Optimizing an antibody Fv against a DUF2190 family protein, one mutation at a time

The target is a DUF2190 family protein from Dethiosulfovibrio, and the sequence shown may be only one domain of it. The binder is an antibody Fv, a heavy-chain and a light-chain variable domain. Nothing here has been measured: the structures and every statement about better or worse binding are computer predictions. Residues are numbered sequentially along each chain.

Target sequence: MRTYVEIGGRMDYTPTEDVSVDDVVVLGGRIGVATTDIPAGKMGVLAVVGVFRLPAVTGTAFAPGEALYWDASAGSLTRDGTGNKPLAGYAWTPKVASANFGEVKID

Starting design: VH: EVQLVESGGGLVQPGGSLRLSCAASGFTVGSFAMHWVRQAPGKGLEWVAVVRPLRGTTNYADSVKGRFTISADTSKNTAYLQMNSLRAEDTAVYYCSRRYRQGARGMGYWGQGTLVTVSS VL: DIQMTQSPSSLSASVGDRVTITCRASQDTDNKLAWYQQKPGKAPKLLIYSDSTLQSGVPSRFSGSRSGTDFTLTISSLQPEDFATYYCQQSDLSTYPATFGQGTKVEIK

A model of the two together, with the target as the first chain:
């Protein structure tokens, strides 16, 4: 198969600044999640596919399948994609408005 | 924007206990390590403790291990410092702080502090 | 534990002077250093993080450098608003302990 390269669940990543475990890393229009600490200038691995429980805005409910974006300055998932926020993925399970976390399928 | 507001300071006798709060706004506490730093009157800065709320990992300065407990309540967007067996040398202004952003090894955001006085 | 020895403990200088402040770590590690400015009655203000990266809004007269276990904050031309106490701080990548230097008070000569 000439077009297939790999499963695509993880990607190599060499940060310009330190990355800590569980950090959400913005990758242009998408995100990955660090599964280990990655020092600046060292190659590490990001998880780029899967269901992740991440902090989320309060006051807004998520329904399964809704598009979710990452607000890097607030450190949270949001339905509000304005301001060129990267797409995090799609809500995996419901989130009630008062909850401060959500489950997102990153793809 | 990002704000950190400490509360809970006051006068307490040696051997007493006090719980400090750090109410955060403009960001989700779960996504960032939260620190406590203290400064005794006329003295320098002393790092006290850190918590990463999502993983629940903590660390403490040797001077407070076994007496202080740092925690966070992500549902209230608030970090806490439970201080037990207080001593006169714990008298200080206590700041909560957060690093500037992911990848930055520096505390870019600070509250205005809350004074704890341990005196008979 | 890494100990930070900051020097001098105080200095007197005039506006326009070049000022250097040093911190020495007790061990050579990959830990990064931050520099803070503090004025009386105020919370510390981050100047430099990750050894040499200038925080947004901080004047370019401030710079940081590293050589092994020796870290230097330089103010190339001291201004009236720069009279304050300066602290270094070293920390690891994760939630390991952060260690502050003892501070350097910069006073008007």
């Amino acid at each position: 198969m000439r077009t297939y390269v790999e499963i695509g669940g993880r990607m190599d990543y060499t940060p310009t600044e330190d990355v800590s475990v569980d950090d959400v890393v913005v990758l242009g229009g998408r995100i990955g999640v660090a599964t280990t600490d990655i020092p600046a200038g060292k190659m590490g691995v990001l998880a780029v596919v899967g269901v992740f429980r991440l902090p989320a805005v309060t006051g807004t409910a998520f329904a399964p399948g809704e598009a979710l974006y990452w607000d890097a300055s607030a450190g949270s998932l949001t339905r509000d994609g304005t301001g060129n926020k990267p797409l995090a993925g799609y809500a995996w399970t419901p989130k009630v408005a008062s909850a401060n976390f959500g489950e997102v399928k990153i793809d | 924007e990002v704000q950190l507001v400490e509360s809970g300071g006051g006068l307490v006798q040696p051997g007493g206990s006090l719980r400090l709060s750090c109410a955060a706004s403009g960001f989700t506490v779960g996504s960032f390590a939260m620190h406590w730093v203290r400064q005794a009157p006329g003295k320098g800065l002393e790092w006290v403790a850190v918590v990463r709320p999502l993983r629940g990992t903590t660390n403490y300065a040797d001077s407070v291990k076994g007496r202080f407990t740092i925690s966070a309540d992500t549902s209230k967007n608030t970090a806490y410092l439970q201080m037990n067996s207080l001593r006169a040398e714990d008298t200080a202004v206590y700041y909560c702080s957060r690093r500037y952003r992911q990848g930055a090894r520096g505390m870019g955001y600070w509250g205005q502090g809350t004074l704890v006085t341990v005196s008979s | 534990d890494i100990q930070m020895t900051q020097s001098p403990s105080s200095l007197s200088a005039s506006v326009g002077d070049r000022v250097t402040i040093t911190c020495r770590a007790s061990q050579d590690t990959d830990n990064k250093l931050a520099w803070y400015q503090q004025k009386p009655g105020k919370a510390p203000k981050l100047l430099i993080y990750s050894d040499s990266t200038l925080q947004s809004g901080v004047p370019s007269r401030f710079s940081g450098s590293r050589s092994g276990t020796d870290f230097t904050l330089t103010i190339s031309s001291l201004q009236p608003e720069d009279f304050a106490t300066y602290y270094c701080q070293q920390s690891d990548l994760s939630t390991y302990p952060a260690t502050f230097g003892q501070g350097t008070k910069v006073e008007i000569k």

In the modelled starting complex, the heavy chain does most of the work. The target offers an acidic patch, and heavy-chain arginines answer it: Arg52 and Arg99 form salt bridges with target Asp23, Arg55 with Asp22, Arg101 with Glu17 and Arg105 with Asp18. Beside this, CDR-H1 lies against a smaller, less charged area around target Pro55, Ala74 and Gly75. Heavy-chain Thr74, a framework residue, hydrogen-bonds to target Asn100. The light chain contributes mainly Leu93 in CDR-L3, which rests on target Asp18, Asp37 and Pro39. Each variant below is compared with the baseline, meaning the best design at that point.

1. The first variant is heavy-chain S31H, in CDR-H1. With S31H installed, the binder is predicted to prove inferior, so the baseline stays as it is. Ser31 sits against target Gly75 and hydrogen-bonds to its backbone. The model finds no placement for the histidine variant that can be trusted, so there are no new contacts to compare. The bulk of histidine may not suit a spot that a small serine fills, but that is only an inference.

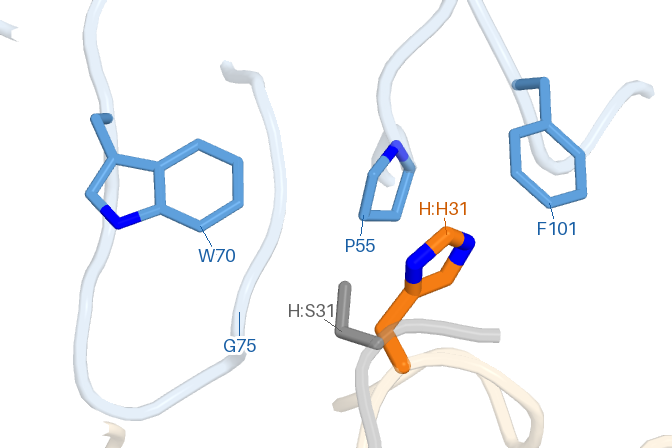
Heavy-chain S31H, with the old side chain in gray, the new one in orange and target residues Pro55, Trp70, Gly75 and Phe101 in blue. Here and below, any dashes link polar atoms that lie close in one sampled model; the description keeps to bonds found in a majority of the models.

2. Next is heavy-chain L54F, in CDR-H2. The L54F mutation is predicted to compromise affinity for the target, and the baseline is kept. Leu54 packs against target Asp22 before the change. Afterwards the modelled complex is too uncertain to read, so the contacts don't explain the loss. Phenylalanine is larger than leucine and still nonpolar, so a problem of fit is possible but unproven.

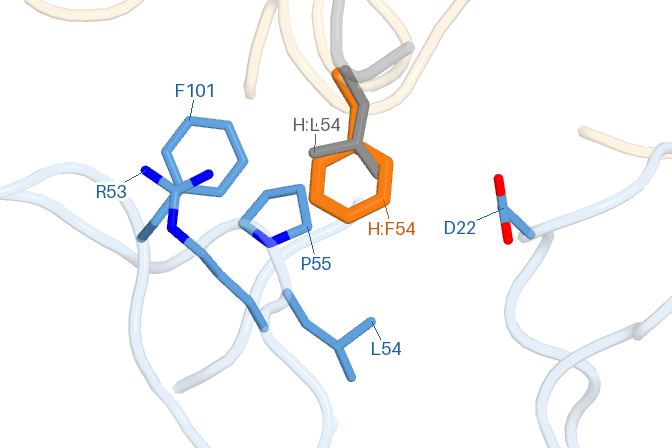
Heavy-chain L54F, with target residues Asp22, Arg53, Leu54, Pro55 and Phe101.

3. This variant is light-chain L93F, in CDR-L3. The L93F variant is predicted to gain a large amount of affinity for the target, and it becomes the new baseline. Leu93 touches target Asp18, Asp37 and Pro39; Phe93 keeps all three and adds Val19 and Ser20. Nearby, light-chain Ser94 now packs on Asp18 and hydrogen-bonds to it through its own backbone, and heavy-chain Gln102 gains a hydrogen bond to Asp23. Heavy-chain Arg55 stops packing on Asp22. The likely reason is that the larger aromatic ring covers more of the target.

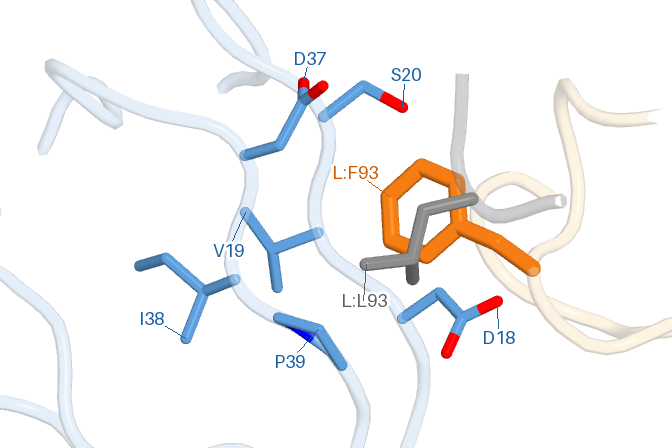
Light-chain L93F, with target residues Asp18, Val19, Ser20, Asp37, Ile38 and Pro39.

4. Now light-chain K32R, in CDR-L1. As far as binding the target goes, K32R is predicted to be strongly detrimental, and it is not carried forward. Lys32 has no steady contact with the target, whereas Arg32 forms a salt bridge with target Asp18. Other contacts change too: heavy-chain Arg52 loses its salt bridge with Asp23 while Arg99 gains one there, Gln102 loses its hydrogen bond to Asp23, and the light-chain Ser94 backbone loses its bond to Asp18. Perhaps the new charge pairing doesn't repay those losses, though the size of the drop is hard to account for.

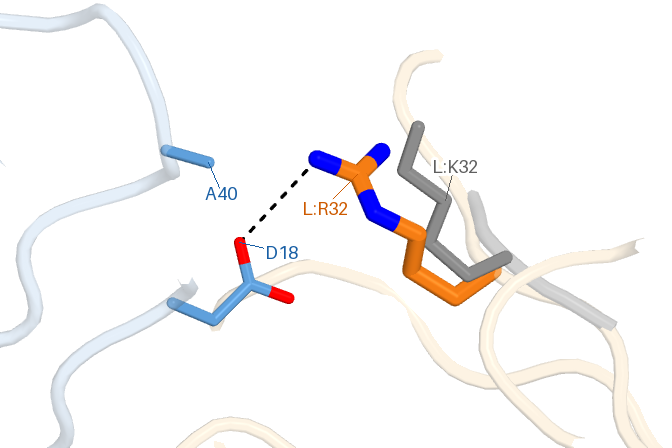
Light-chain K32R, with the old binder laid onto the new pose and target residues Asp18 and Ala40.

5. Here the variant is heavy-chain G30A, in CDR-H1. With G30A installed, the binder is predicted to prove superior, and it becomes the baseline. Gly30 only grazes target Pro55, while Ala30 packs on both Pro55 and Phe101. Its neighbor Thr28 moves its packing from Pro55 to Gly75. A plausible reason is that alanine's small nonpolar side chain suits the nonpolar surface of Pro55 and Phe101.

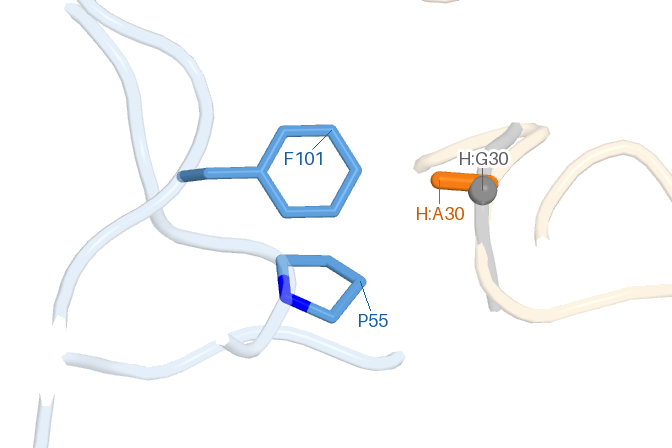
Heavy-chain G30A, with target residues Pro55 and Phe101.

6. Light-chain K32R comes up again, this time on the baseline that carries G30A. The K32R mutation is predicted to spare affinity for the target, leaving it about the same, and the baseline doesn't change. Neither Lys32 nor Arg32 makes a steady target contact here, and the salt bridge to Asp18 seen earlier doesn't reappear. Both side chains are positively charged, which fits a small effect. The earlier large loss therefore looks dependent on the modelled pose and shouldn't be read as a firm rule.

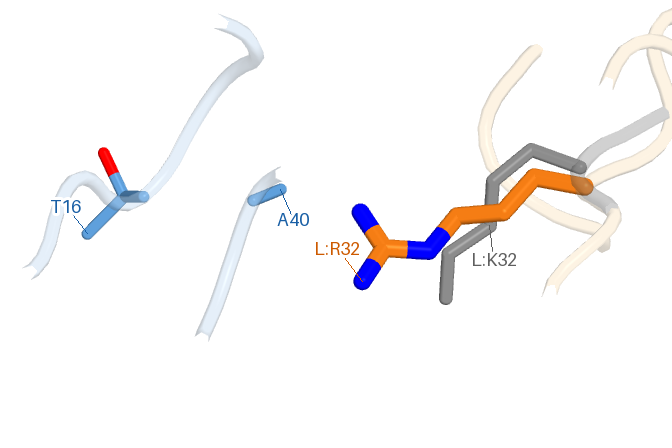
Light-chain K32R on the later baseline, with target residues Thr16 and Ala40.

7. The next variant is heavy-chain R105Q, in CDR-H3. The R105Q variant is predicted to lose a great deal of affinity for the target, so Arg105 stays. Arg105 packs on target Asp18 and forms a salt bridge with it; Gln105 manages only a hydrogen bond to the same residue. Gln102 also loses its hydrogen bond to Asp23, and the packing of Thr28, Leu54 and Arg55 shifts. The probable reason is that glutamine is neutral and can't replace arginine's charge beside an aspartate.

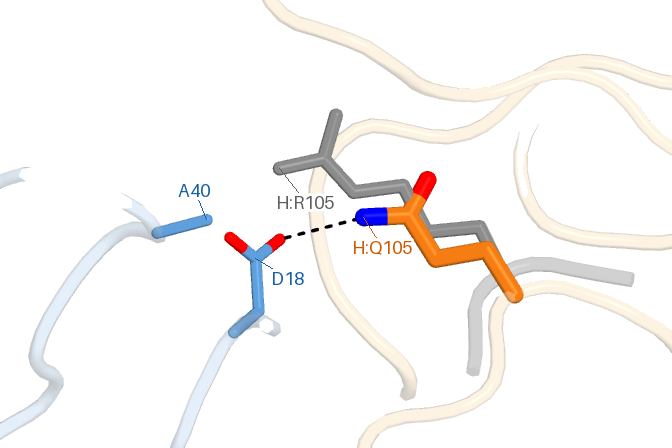
Heavy-chain R105Q, with target residues Asp18 and Ala40.

8. This one is heavy-chain F27T, in CDR-H1. As far as binding the target goes, F27T is predicted to be severely detrimental, and the baseline holds. Phe27 packs on target Ala74, and Thr27 instead hydrogen-bonds to Ala74's backbone. Heavy-chain Arg98 picks up a hydrogen bond to the backbone of Ser73, but Leu54 no longer packs on Asp22. The inference is that a large nonpolar ring is worth more against this alanine than a small polar side chain, even one that gains a hydrogen bond.

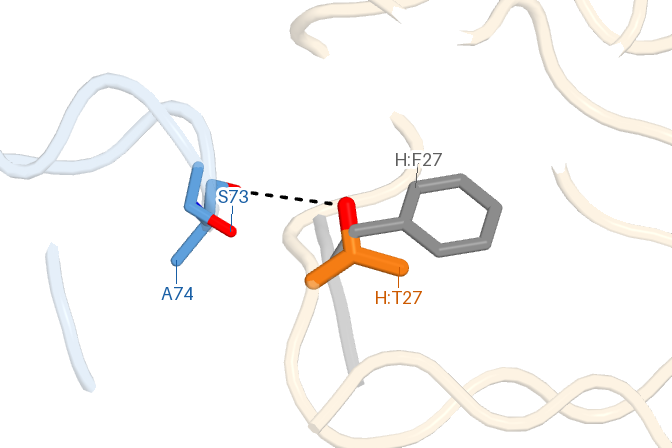
Heavy-chain F27T, with target residues Ser73 and Ala74.

9. Next door is heavy-chain T28Q, also in CDR-H1. With T28Q installed, the binder is predicted to prove superior, and the mutation joins the baseline. Thr28 packs on target Gly75 and shares a backbone-to-backbone hydrogen bond with Ala74. Gln28 keeps both, adds packing on Pro55, and its side chain hydrogen-bonds to the backbone of Ala56. The longer polar side chain probably helps by reaching further while still offering hydrogen-bonding groups.

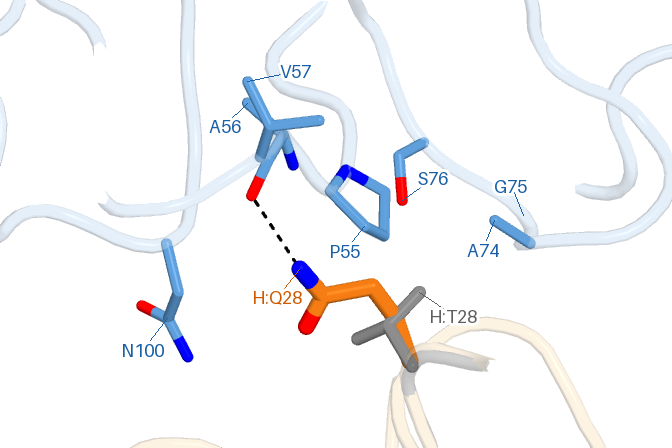
Heavy-chain T28Q, with target residues Pro55, Ala56, Val57, Ala74, Gly75, Ser76 and Asn100.

10. Light-chain F93L now puts leucine back at the CDR-L3 position changed earlier. The F93L mutation is predicted to compromise affinity for the target, and Phe93 is retained. Phe93 packs on target Asp18, Ser20, Asp37 and Pro39, while Leu93 keeps only Asp18 and Pro39. Three heavy-chain hydrogen bonds also go: Thr74's side chain to Asn100, Gln102 to Asp23, and Gly103's backbone to that of Asp18. The reversal supports the same inference as before, that the larger aromatic side chain suits this site better.

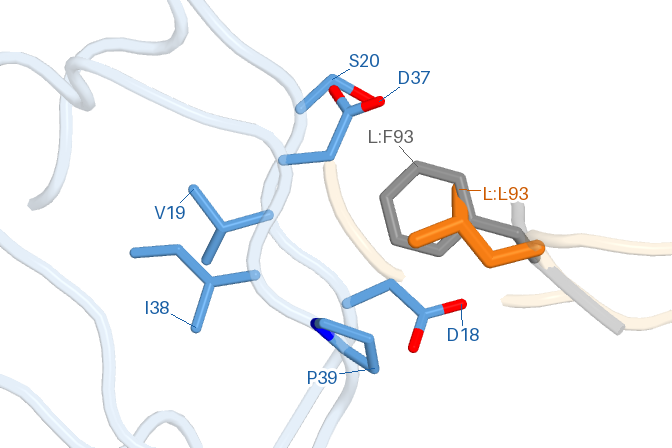
Light-chain F93L, with target residues Asp18, Val19, Ser20, Asp37, Ile38 and Pro39.

11. The variant here is heavy-chain F32Q, in CDR-H1. The F32Q variant is predicted to lose much of its affinity for the target, and it is dropped. Phe32 makes only light contact with target Ala72, Ser73, Ala74 and Gly75, and Gln32 makes no steady contact at all. Ser31 also loses its hydrogen bond to the Gly75 backbone, and light-chain Ser94 stops packing on Asp18. Losing a nonpolar ring beside these small residues may matter, but such light contacts don't fully explain so large a drop.

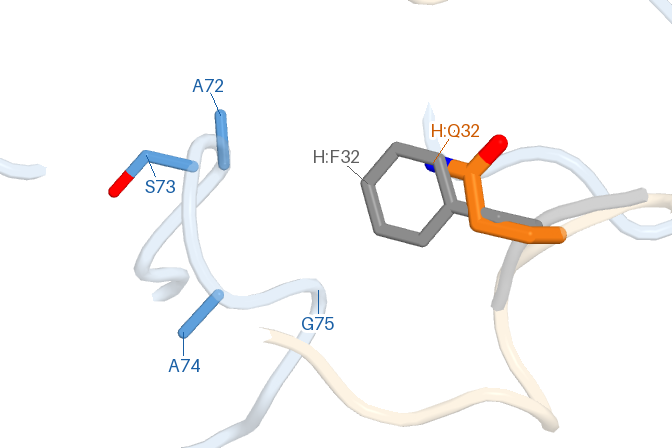
Heavy-chain F32Q, with target residues Ala72, Ser73, Ala74 and Gly75.

12. Back in CDR-H3, the variant is heavy-chain R105T. As far as binding the target goes, R105T is predicted to be highly detrimental, so the baseline keeps its arginine. The salt bridge between Arg105 and target Asp18 disappears, and Thr105 merely grazes that aspartate. Light-chain Ser94 loses both of its contacts with Asp18, and Phe93 no longer packs on Ser20. As with glutamine, the likely cause is the missing positive charge, and threonine is shorter as well.

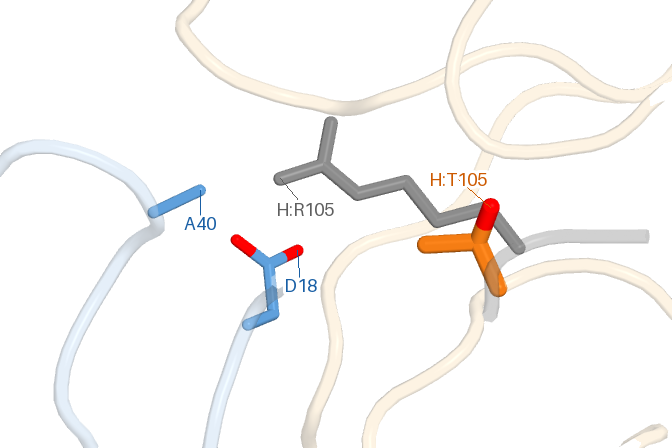
Heavy-chain R105T, with target residues Asp18 and Ala40.

13. Heavy-chain R101V, also in CDR-H3, is next. With R101V installed, the binder is predicted to prove inferior, and the mutation is left out. Arg101 forms a salt bridge with target Glu17, but Val101 has no steady target contact. Light-chain Ser50 gains a hydrogen bond to Glu17, while the Thr74 side chain loses its bond to Asn100. The simplest inference is that uncharged valine leaves Glu17 without its charged partner, and the serine doesn't make up for it.

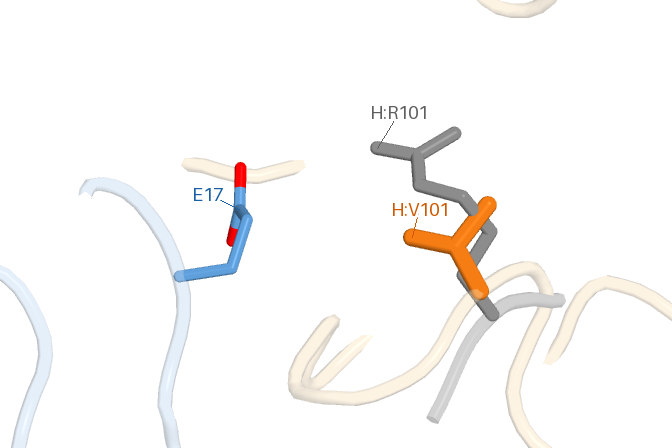
Heavy-chain R101V, with target residue Glu17.

14. This variant is heavy-chain S31W, at the CDR-H1 position tried first. The S31W mutation is predicted to compromise affinity for the target badly, and Ser31 stays. Trp31 packs on target Asp23, Val24, Pro55, Trp70 and Gly75, far more than serine reaches, but the hydrogen bond to Gly75's backbone is gone. Gln28 also loses its packing on Pro55, although Leu54 gains some there. Tryptophan's bulk may disturb its surroundings, which shows that more contacts needn't mean better predicted binding.

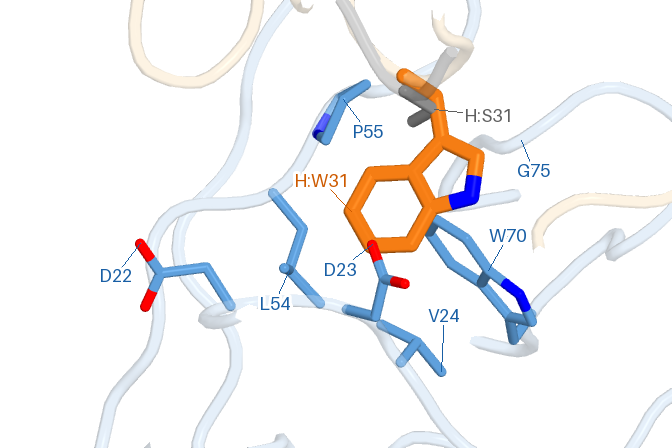
Heavy-chain S31W, with target residues Asp22, Asp23, Val24, Leu54, Pro55, Trp70 and Gly75.

15. On the light chain, the variant is T95S, in CDR-L3. The T95S variant is predicted to keep the affinity of the baseline, more or less, and it is not adopted. Both Thr95 and Ser95 only skim target Ser20, and the one other change is that Phe93 also packs on Val19. The two side chains are small and polar, so a minimal effect is unsurprising.

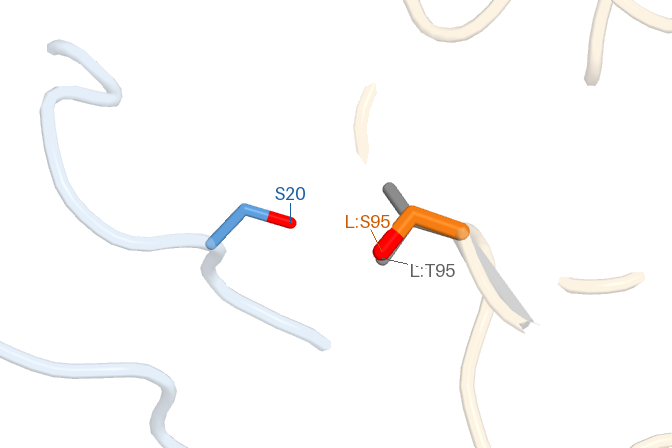
Light-chain T95S, with target residue Ser20.

16. The last variant is heavy-chain R55W, in CDR-H2. As far as binding the target goes, R55W is predicted to be profoundly detrimental, and the baseline stands. Arg55 packs on target Val21 and forms a salt bridge with Asp22. The model gives no reliable position for the tryptophan variant, so its contacts can't be compared. Tryptophan is uncharged and can't form that salt bridge, which is a reasonable but partial explanation.

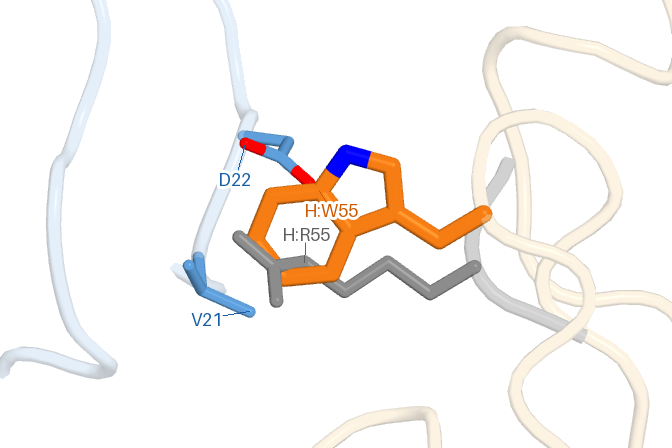
Heavy-chain R55W, with target residues Val21 and Asp22.

The best design overall is therefore the start plus light-chain L93F and heavy-chain G30A and T28Q, and it is predicted to bind far better than the start.

Final design: VH: EVQLVESGGGLVQPGGSLRLSCAASGFQVASFAMHWVRQAPGKGLEWVAVVRPLRGTTNYADSVKGRFTISADTSKNTAYLQMNSLRAEDTAVYYCSRRYRQGARGMGYWGQGTLVTVSS VL: DIQMTQSPSSLSASVGDRVTITCRASQDTDNKLAWYQQKPGKAPKLLIYSDSTLQSGVPSRFSGSRSGTDFTLTISSLQPEDFATYYCQQSDFSTYPATFGQGTKVEIK

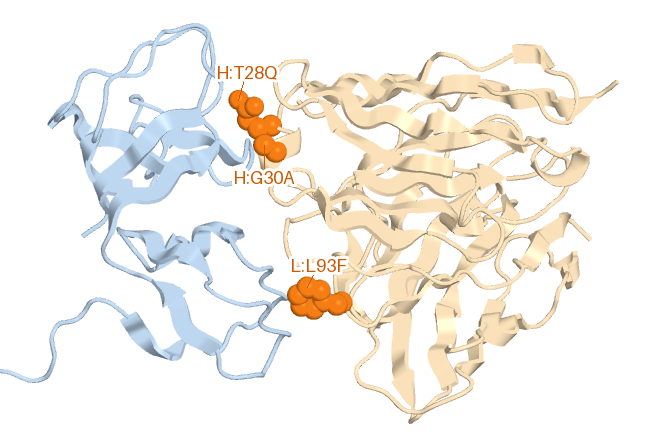
The whole final complex, with the target in pale blue, the binder in pale orange and the side chains that differ from the start as orange spheres.

What does this target want from a binder? The predictions favor positive charge over its acidic patch. Heavy-chain Arg105 facing Asp18 is the best supported case, since both glutamine and threonine are far worse there. Arg101 facing Glu17 and Arg55 facing Asp22 also look worth keeping, though each rests on one replacement, and the Arg55 variant has no dependable model. Extra positive charge isn't automatically useful: light-chain K32R looks harmful on one baseline and neutral on another.

At light-chain position 93, the predictions favor a large aromatic side chain against Asp18, Asp37 and Pro39, with phenylalanine ahead of leucine in both directions. In CDR-H1 they favor phenylalanine at 27 and 32, a longer polar side chain such as glutamine at 28, and a small nonpolar alanine at 30. Position 31 is best left as serine, since histidine and tryptophan both lose. Leucine is preferred to phenylalanine at heavy-chain 54, for reasons the models don't show. Light-chain 95 tolerates serine or threonine, so it offers little to work with. The things to avoid are neutral replacements for the arginines that pair with acidic residues, and bulk at position 31, however many contacts it seems to add.